The starting design was a 75-residue minibinder, modelled against a bacterial pyridoxine/pyridoxamine 5'-phosphate oxidase with its first helix lying across a patch of helices and loops.

Target sequence: MVELGNTLTEDARWLVDFVRGTGGAVVASNSGTGAPESAYVLVAATDAGKIVFGTNAQSRKFTNITSDPRVSMVLVQDGAHEVQLEGEARVLEGSDAAPATEALAAQHPGSTDTHDPENLRVVEVTVRWASRTDTTQQPPLAAELDLR

Starting binder sequence: SNSNLNLAPAYFYIFAKRAPKAAARLLKRLGATSFKGNLAKGRELTIEVKGKILTIRVVDLKSKKKKEKVYKFKV

Predicted complex (target, then binder):
């Protein structure tokens, strides 16, 4: 039996909605030498407030994340709204990946079928820190999100 | 309604293999009993619910003999 009862903060709910409205992010990860490496990924969000993306098991980002789970991400919407975040990545396995994989399947229905599912891995990011900016305002908005 | 489902095929394939009961419920919510899509390497995916069985079929369209993999789950 799954017990439902965790409620996201208003800001965490806003972040989920922002991720779903954006659909893509740059993710930064750490190489084995400590060099930062970035890649564009298609993202979804779960109702639990996690950001999820798929990646190829042979990719540099997958290797990096499995050795060092710390990541950062940038999401930009309409060229004017930006979220920067930091978090920890976890590779989901088996049935634990089901909610994230459903979210990705539904979020990106128009994507070309370039992923080889045998090599496709699903990564969950737990967000530890996030900030938003909005450059359509005067002065520009900048605020940290309350994810607690 | 099969060709009108808006789901990314590779993710739905993995989802259905990992959680076939949840995948069957998703198809029902979308008003469908089957899904067809394309996978990498020239393969065609079909996921179908008939009775209490979810069937995943992957056909290799590039192979001369149209090799296929079939998975069946009780749902």
């Amino acid at each position: 039996m799954v017990e439902l009862g965790n409620t996201l903060t208003e800001d965490a709910r806003w972040l989920v909605d922002f991720v779903r409205g954006t659909g893509g992010a740059v993710v930064a990860s750490n190489s084995g030498t400590g060099a930062p490496e970035s890649a564009y990924v298609l993202v979804a969000a779960t109702d639990a407030g996690k950001i999820v993306f798929g990646t190829n098991a042979q990719s540099r980002k997958f290797t990096n994340i499995t050795s060092d789970p710390r990541v950062s991400m940038v999401l930009v919407q309409d060229g004017a709204h930006e979220v920067q975040l930091e978090g920890e990545a976890r590779v989901l396995e088996g049935s634990d990946a089901a909610p994230a994989t459903e979210a990705l399947a539904a979020q990106h229905p128009g994507s070309t079928d370039t992923h080889d599912p045998e090599n496709l891995r699903v990564v969950e990011v737990t967000v530890r820190w996030a900030s938003r900016t909005d450059t359509t305002q005067q002065p520009p908005l900048a605020a940290e999100l309350d994810l607690r | 309604s099969n060709s009108n489902l808006n789901l990314a095929p590779a993710y739905f394939y993995i989802f259905a293999k990992r959680a076939p009961k949840a995948a069957a419920r998703l198809l029902k919510r979308l008003g469908a009993t089957s899904f067809k899509g394309n996978l990498a390497k020239g393969r065609e995916l079909t996921i179908e619910v008939k009775g209490k069985i979810l069937t995943i079929r992957v056909v290799d369209l590039k192979s001369k003999k149209k090799k296929e993999k079939v998975y069946k789950f009780k749902v």

On that helix, binder Tyr11 hydrogen-bonded to the backbone of target Gly54 and nestled among target Thr101, Leu104, Ala105 and Leu120. Binder Tyr13, Ile14, Phe15 and Arg18 extended the contact, while Ala8, in the preceding loop, made a backbone-to-backbone hydrogen bond with target Ala105. Salt bridges joined binder Arg29 to target Glu102, binder Lys41 to target Asp116, and binder Arg43 to target Asp116 and Glu118.

All structures here were predicted, and every change in binding came from a computational assessment of them, not from measurement. Each step mutated the running best, which at first was the starting design.

## Step 1: Ala8Arg and Leu39His

Ala8Arg in the opening loop and Leu39His in the first strand were together predicted to weaken binding. Arg8 kept the backbone bond to target Ala105 and added a hydrogen bond to the backbone of target His108, while His39 rested on target Pro117 as leucine had. However, the binder shifted, and its losses included the salt bridge from Lys41 to target Asp116. The new contacts may not have repaid that disturbance, and the starting design remained the running best.

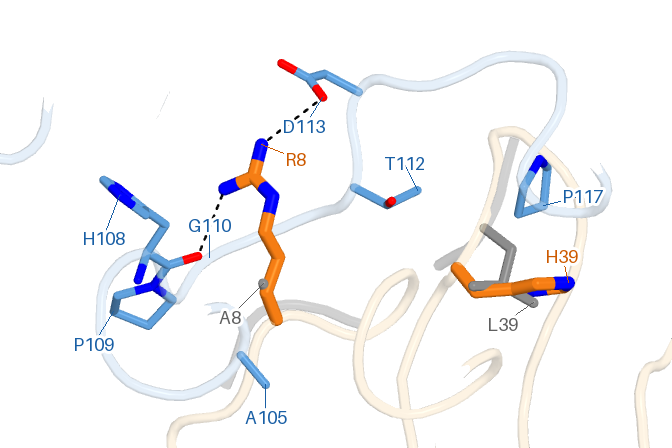
Ala8Arg and Leu39His, with old side chains in gray, new ones in orange, and target residues including Ala105, His108 and Pro117 in blue. Dashes in these pictures mark polar contacts in a single prediction; the text goes by what most predictions agree on, which may be fewer bonds.

## Step 2: Asn6Leu, Asn38Arg and Leu39Gly

Combining Asn6Leu in the opening loop with Asn38Arg and Leu39Gly in the first strand was expected to hurt badly, and the set was dropped. Binder Asn6 and Leu39 had leaned on target Pro109 and Pro117 respectively, and Asn38 had grazed target Asp113. The variant could not be placed reliably. Glycine removes a hydrophobic side chain and can loosen a strand, a plausible cause that this step did not isolate.

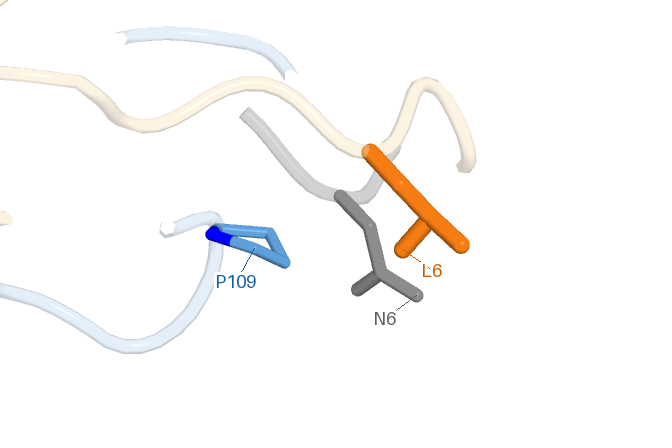
Asn6Leu beside target Pro109.

## Step 3: Asn6Lys, Ile14Leu and Ile53Thr

The trio Asn6Lys, Ile14Leu and Ile53Thr was predicted to strengthen binding and became part of the running best. Lys6 kept the loop's contact with target Pro109. In the first helix, Leu14 stayed against target Pro117 and Leu120 but left target Thr101, which gained a hydrogen bond from binder Arg18. Position 53, in the third strand, had no lasting target contact before or after. Leucine generally suits helices better than isoleucine, though the gain can only be assigned to the whole set.

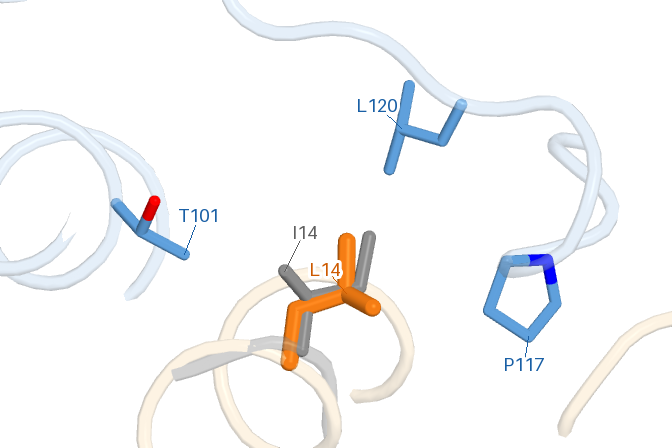
Ile14Leu among target Thr101, Pro117 and Leu120.

## Step 4: Asn4Ser and Lys41Asp

Two loop mutations, Asn4Ser and Lys41Asp, were predicted to weaken binding greatly and were discarded. Position 4 had no steady contact in either form. At position 41, the salt bridge to target Asp116 gave way to two negative charges close together, and several contacts elsewhere disappeared. Repulsion is a likely explanation, although the serine may have contributed.

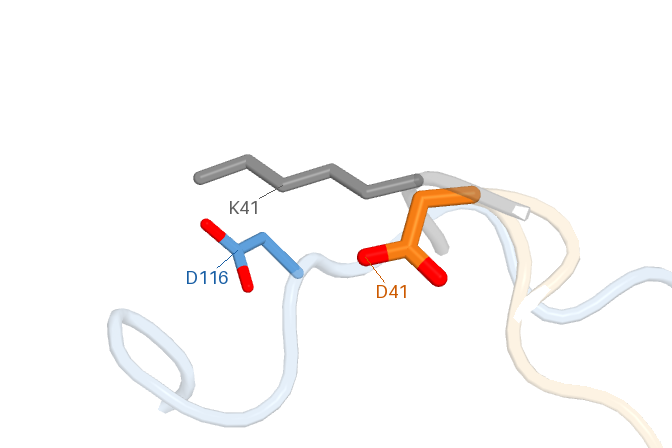
Lys41Asp next to target Asp116.

## Step 5: Pro9His and Phe15Gln

Pro9His and Phe15Gln, both in the first helix, were expected to hurt severely, so neither was kept. Binder Pro9 had no stable contact, whereas Phe15 had covered target Ala98, Thr101 and Glu102. No dependable binding arrangement emerged for the variant. A polar amide may have replaced the broad aromatic ring poorly, or losing proline may have altered the start of the helix.

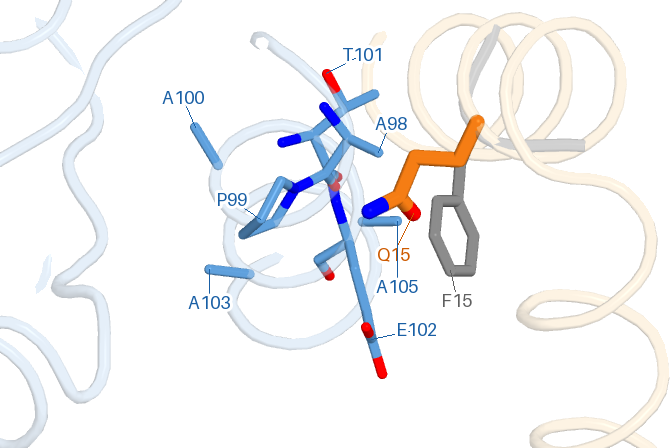
Phe15Gln, overlaid on the earlier design's pose, near target Ala98, Thr101 and Glu102.

## Step 6: Asn4Ile

On its own, Asn4Ile was predicted to weaken binding, leaving the running best unchanged. Neither side chain held a steady contact with the target, so the contacts do not explain the result. A polar residue may simply suit this loop better than a hydrophobic one.

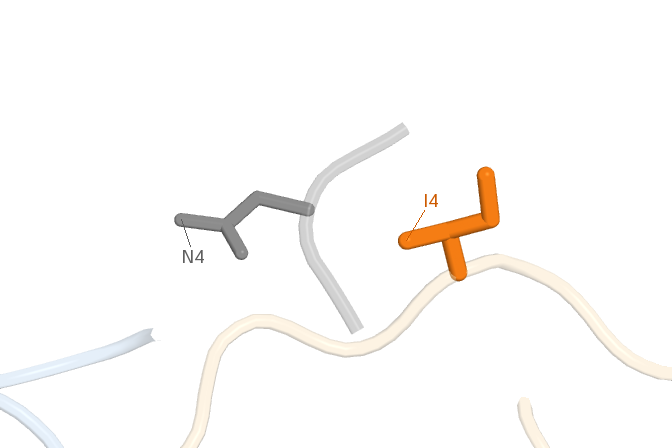
Asn4Ile, with the old binder overlaid on the new pose and no target residue near enough to draw.

## Step 7: Arg18Lys, Leu26Phe and Ala40Ile

Predicted binding stayed about the same with Arg18Lys, Leu26Phe and Ala40Ile, and they were not adopted. Lys18 still reached target Gly94 but lost arginine's contact with target Ala97 and its hydrogen bond to target Thr101. Phe26, in the second helix, met target Glu102 as leucine had. In the first strand, the bulkier Ile40 added target Thr114 and His115 to the existing contact with Asp116. Gains and losses may have cancelled.

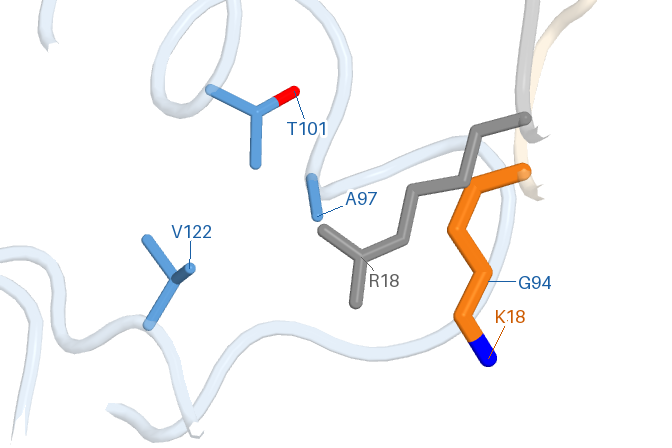
Arg18Lys with target Gly94, Ala97, Thr101 and Val122.

## Step 8: Leu7Phe, Phe15Met and Arg18Ala

Leu7Phe in the opening loop, joined by Phe15Met and Arg18Ala in the first helix, was expected to hurt and was set aside with them. Phe7 touched target Ala105 as well as Ala106. Met15, however, no longer reached target Ala98, and the short Ala18 kept only target Gly94, giving up Ala97 and the hydrogen bond to Thr101. Thinner coverage of this target helix probably outweighed the extra loop contact.

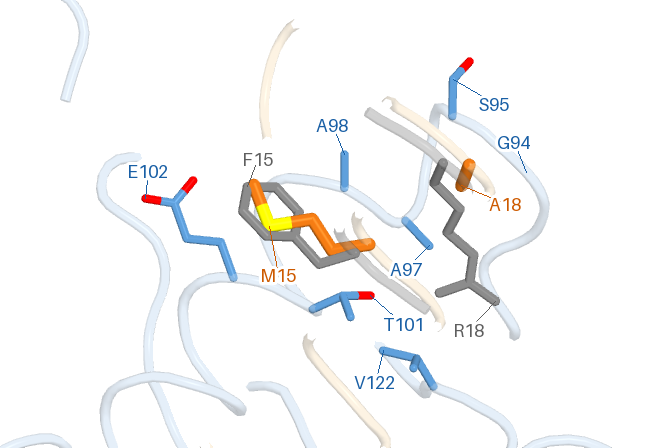
Arg18Ala and Phe15Met near target Gly94, Ala97, Ala98, Thr101 and Glu102.

## Step 9: Lys6Met and Arg43Tyr

Much weaker binding was predicted for Lys6Met with Arg43Tyr, and the running best stood. Binder Lys6 had lain against target Pro109, and Arg43, in the second strand, had formed salt bridges with target Asp116 and Glu118. The variant's position was too uncertain to read new contacts. Neutral tyrosine cannot replace those bridges, which makes it the likelier cause, though both mutations removed a positive charge.

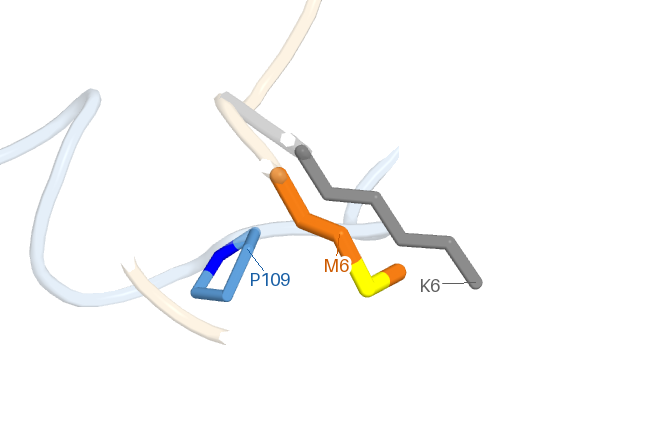
Lys6Met beside target Pro109.

## Step 10: Leu26Phe and Leu30Lys

In the second helix, Leu26Phe and Leu30Lys were expected to help, and both were carried forward. Phe26 preserved the contact with target Glu102, while position 30 had no steady target partner as either residue. Elsewhere, binder Phe12 came against target Ala105, and binder Tyr11 and Arg18 lost their hold on target Thr101. These contacts do not clearly explain the gain. The pair may have changed how the binder's helices settled together.

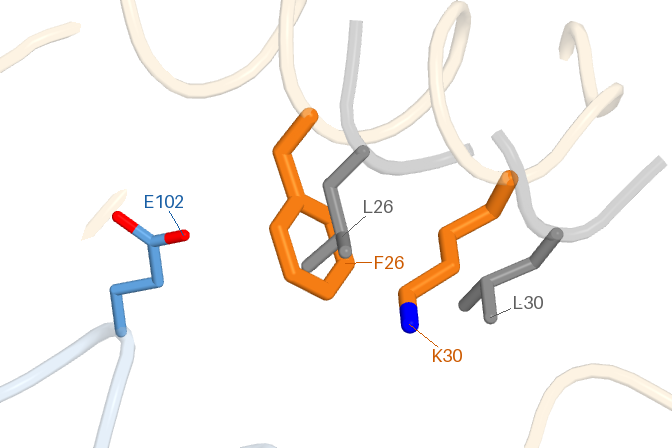
Leu26Phe and Leu30Lys with target Glu102.

## Step 11: Ala8Asn, Tyr11His and Phe26Lys

Together, Ala8Asn, Tyr11His and Phe26Lys were predicted to weaken binding and were not retained. Asn8 added a hydrogen bond to the backbone of target His108. His11 kept the contacts with target Leu104, Ala105 and Leu120, but the shorter ring lost target Gly54 and its hydrogen bond. Lys26 formed a salt bridge with target Glu102 while binder Arg29 lost its own. The new bridge thus only replaced an old one, and the loss of tyrosine's reach may have tipped the balance.

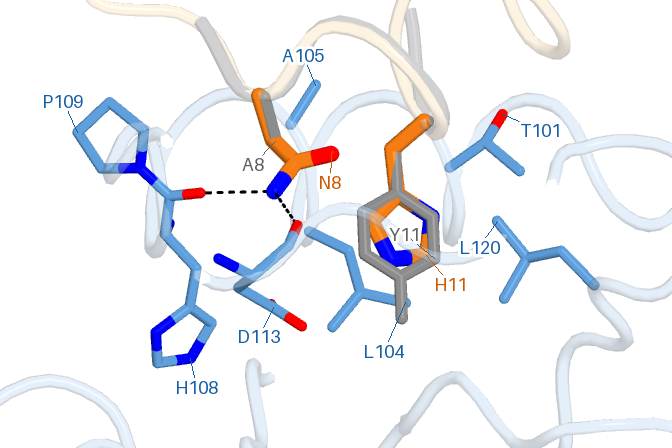
Tyr11His and Ala8Asn among target Leu104, Ala105, His108 and Leu120.

## Step 12: Arg18Gln

The single mutation Arg18Gln was predicted to strengthen binding, giving a new running best. By this point, arginine at the end of the first helix touched only target Gly94. Glutamine lay against target Gly94, Ala97, Ala98 and Thr101 and hydrogen-bonded to that threonine, with which binder Tyr11 also regained contact. A mid-length neutral amide seems to fit this uncharged patch better than a long, charged side chain.

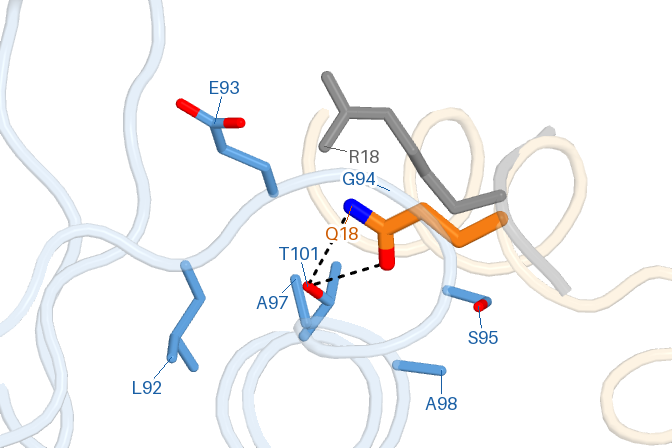
Arg18Gln with target Gly94, Ala97, Ala98 and Thr101.

## Step 13: Ala10Gln

Ala10Gln, in the first helix, was expected to make little difference and was not kept. Alanine had only brushed the target, whereas glutamine hydrogen-bonded to target Ser111 and pressed against target Asp113 and Leu120. Among other rearrangements, binder Leu14 left target Pro117, and binder Ala40 lost a backbone hydrogen bond that the running best made with target Asp113. The new interactions appear to have been offset by those they displaced.

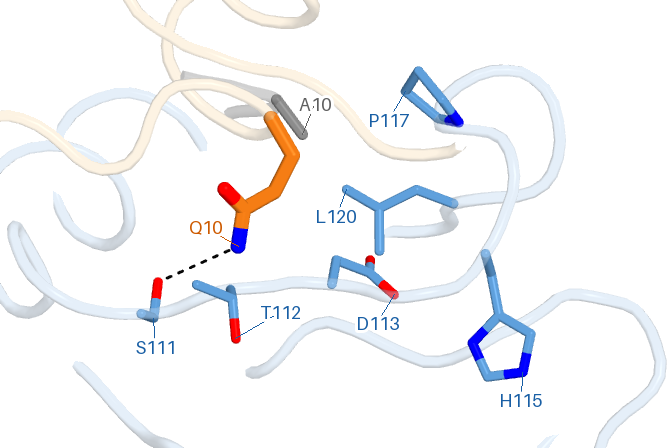
Ala10Gln near target Ser111, Asp113, Pro117 and Leu120.

## Step 14: Ala19Arg

In the loop after the first helix, Ala19Arg was predicted to weaken binding sharply and was rejected. Alanine had scarcely reached target Ala98. Arginine lay against it and hydrogen-bonded to the backbone of target Ser95, so the contacts alone do not account for the loss. A large, charged residue may be hard to accommodate in this turn.

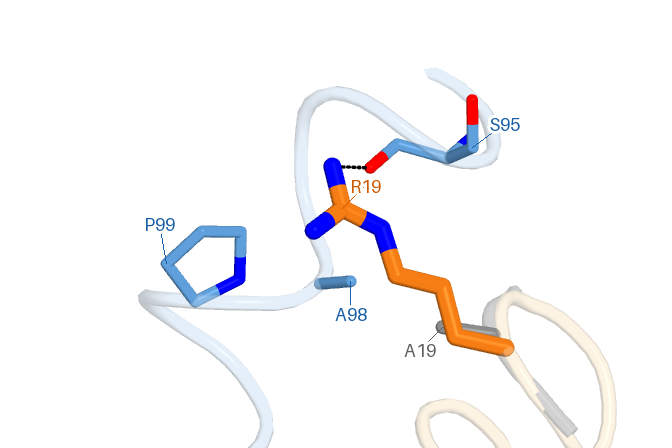
Ala19Arg beside target Ser95, Ala98 and Pro99.

## Step 15: Ala19Gly

At the same position, Ala19Gly was expected to hurt greatly, and alanine stayed. The variant had no trustworthy placement on the target. Alanine's glancing contact with target Ala98 seems too small to explain that, but glycine's flexibility could have unsettled the link between the helices. Read alongside the arginine result, this suggests that alanine mainly supported the binder's local shape.

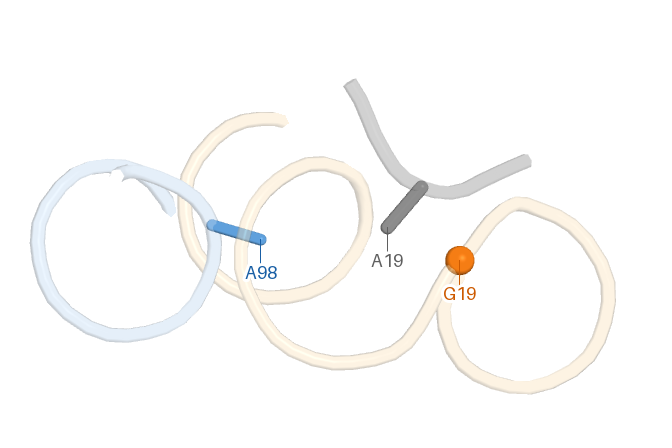
Ala19Gly, overlaid on the earlier design's pose, near target Ala98.

## Step 16: Leu39His and Lys41Ser

Pairing Leu39His with Lys41Ser was predicted to weaken binding, so the running best was unchanged. His39 kept the strand's contact with target Pro117, reached target Thr114 and hydrogen-bonded to the backbone of target Asp113. Ser41 merely skimmed target Thr114, leaving no salt bridge from this position to target Asp116, and binder Ala40 lost its backbone bond to target Asp113. A new bridge from binder Lys17 to target Glu118 apparently did not compensate.

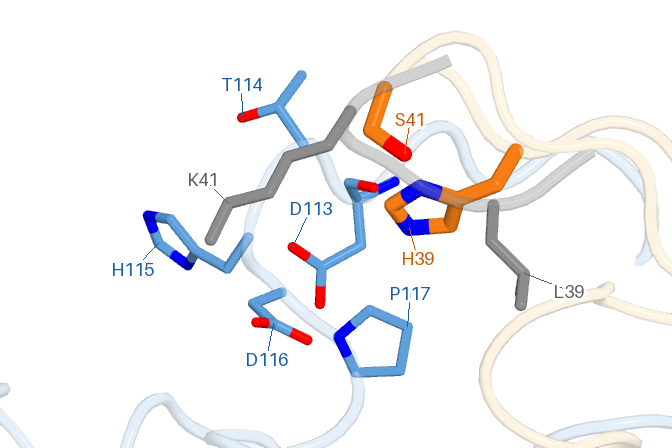
Leu39His and Lys41Ser along target Asp113 to Pro117.

## Step 17: Tyr11Arg, Gln18Asp and Leu39Ile

The combination of Tyr11Arg, Gln18Asp and Leu39Ile was expected to hurt substantially and was dropped. No reliable complex was obtained. Arginine put a charge where binder Tyr11 had sat among target Leu104, Ala105 and Leu120. Aspartate shortened and charged the side chain that had hydrogen-bonded to target Thr101, and isoleucine reshaped the one facing target Pro117. The new charges are plausible causes, but their effects could not be separated.

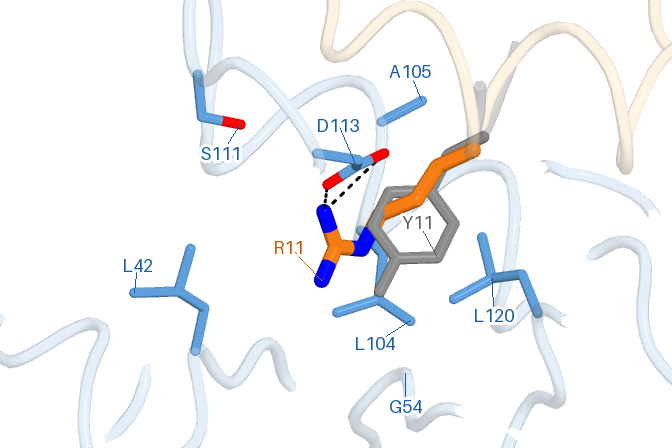
Tyr11Arg among target Gly54, Leu104, Ala105 and Leu120.

## The final design

The best design overall came from step 12 and was predicted to bind far more strongly than the start, with a confidently modelled interface. It carried Asn6Lys, Ile14Leu, Arg18Gln, Leu26Phe, Leu30Lys and Ile53Thr.

Final binder sequence: SNSNLKLAPAYFYLFAKQAPKAAARFLKRKGATSFKGNLAKGRELTIEVKGKTLTIRVVDLKSKKKKEKVYKFKV

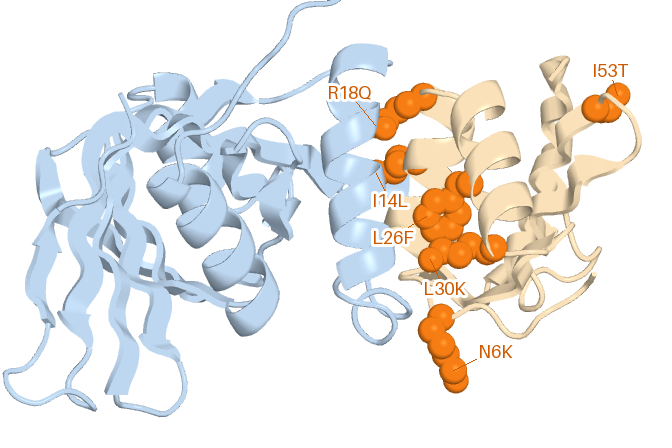
The whole final complex, with the target in pale blue, the binder in pale orange and the side chains that differ from the start as orange spheres.

## What this target wants from a binder

The predictions favored a first helix with an uncharged, closely fitting face. That meant tyrosine at binder position 11 to reach the backbone of target Gly54, leucine at 14 against target Pro117 and Leu120, and phenylalanine at 15 over target Ala98, Thr101 and Glu102. Glutamine at 18, hydrogen-bonded to target Thr101, was the only gain traced to a single mutation. The other preferences on this face rested on combined changes.

Around the helix, the predictions favored positive side chains at binder positions 41 and 43 for the acidic patch of target Asp116 and Glu118, with binder Arg29 and Phe26 beside target Glu102. Binder Leu39 supplied a hydrophobic contact with target Pro117, and binder Ala8 and Ala40 made backbone hydrogen bonds with target Ala105 and Asp113 respectively.

They disfavored designs that placed a negative charge beside target Asp116, gave up its salt bridges, or exchanged binder Tyr11 or Phe15 for smaller or charged residues. They also favored leaving binder Ala19 and Asn4 alone, despite how little either touched the target. Extra contacts were no guarantee of stronger predicted binding, especially when they displaced existing ones.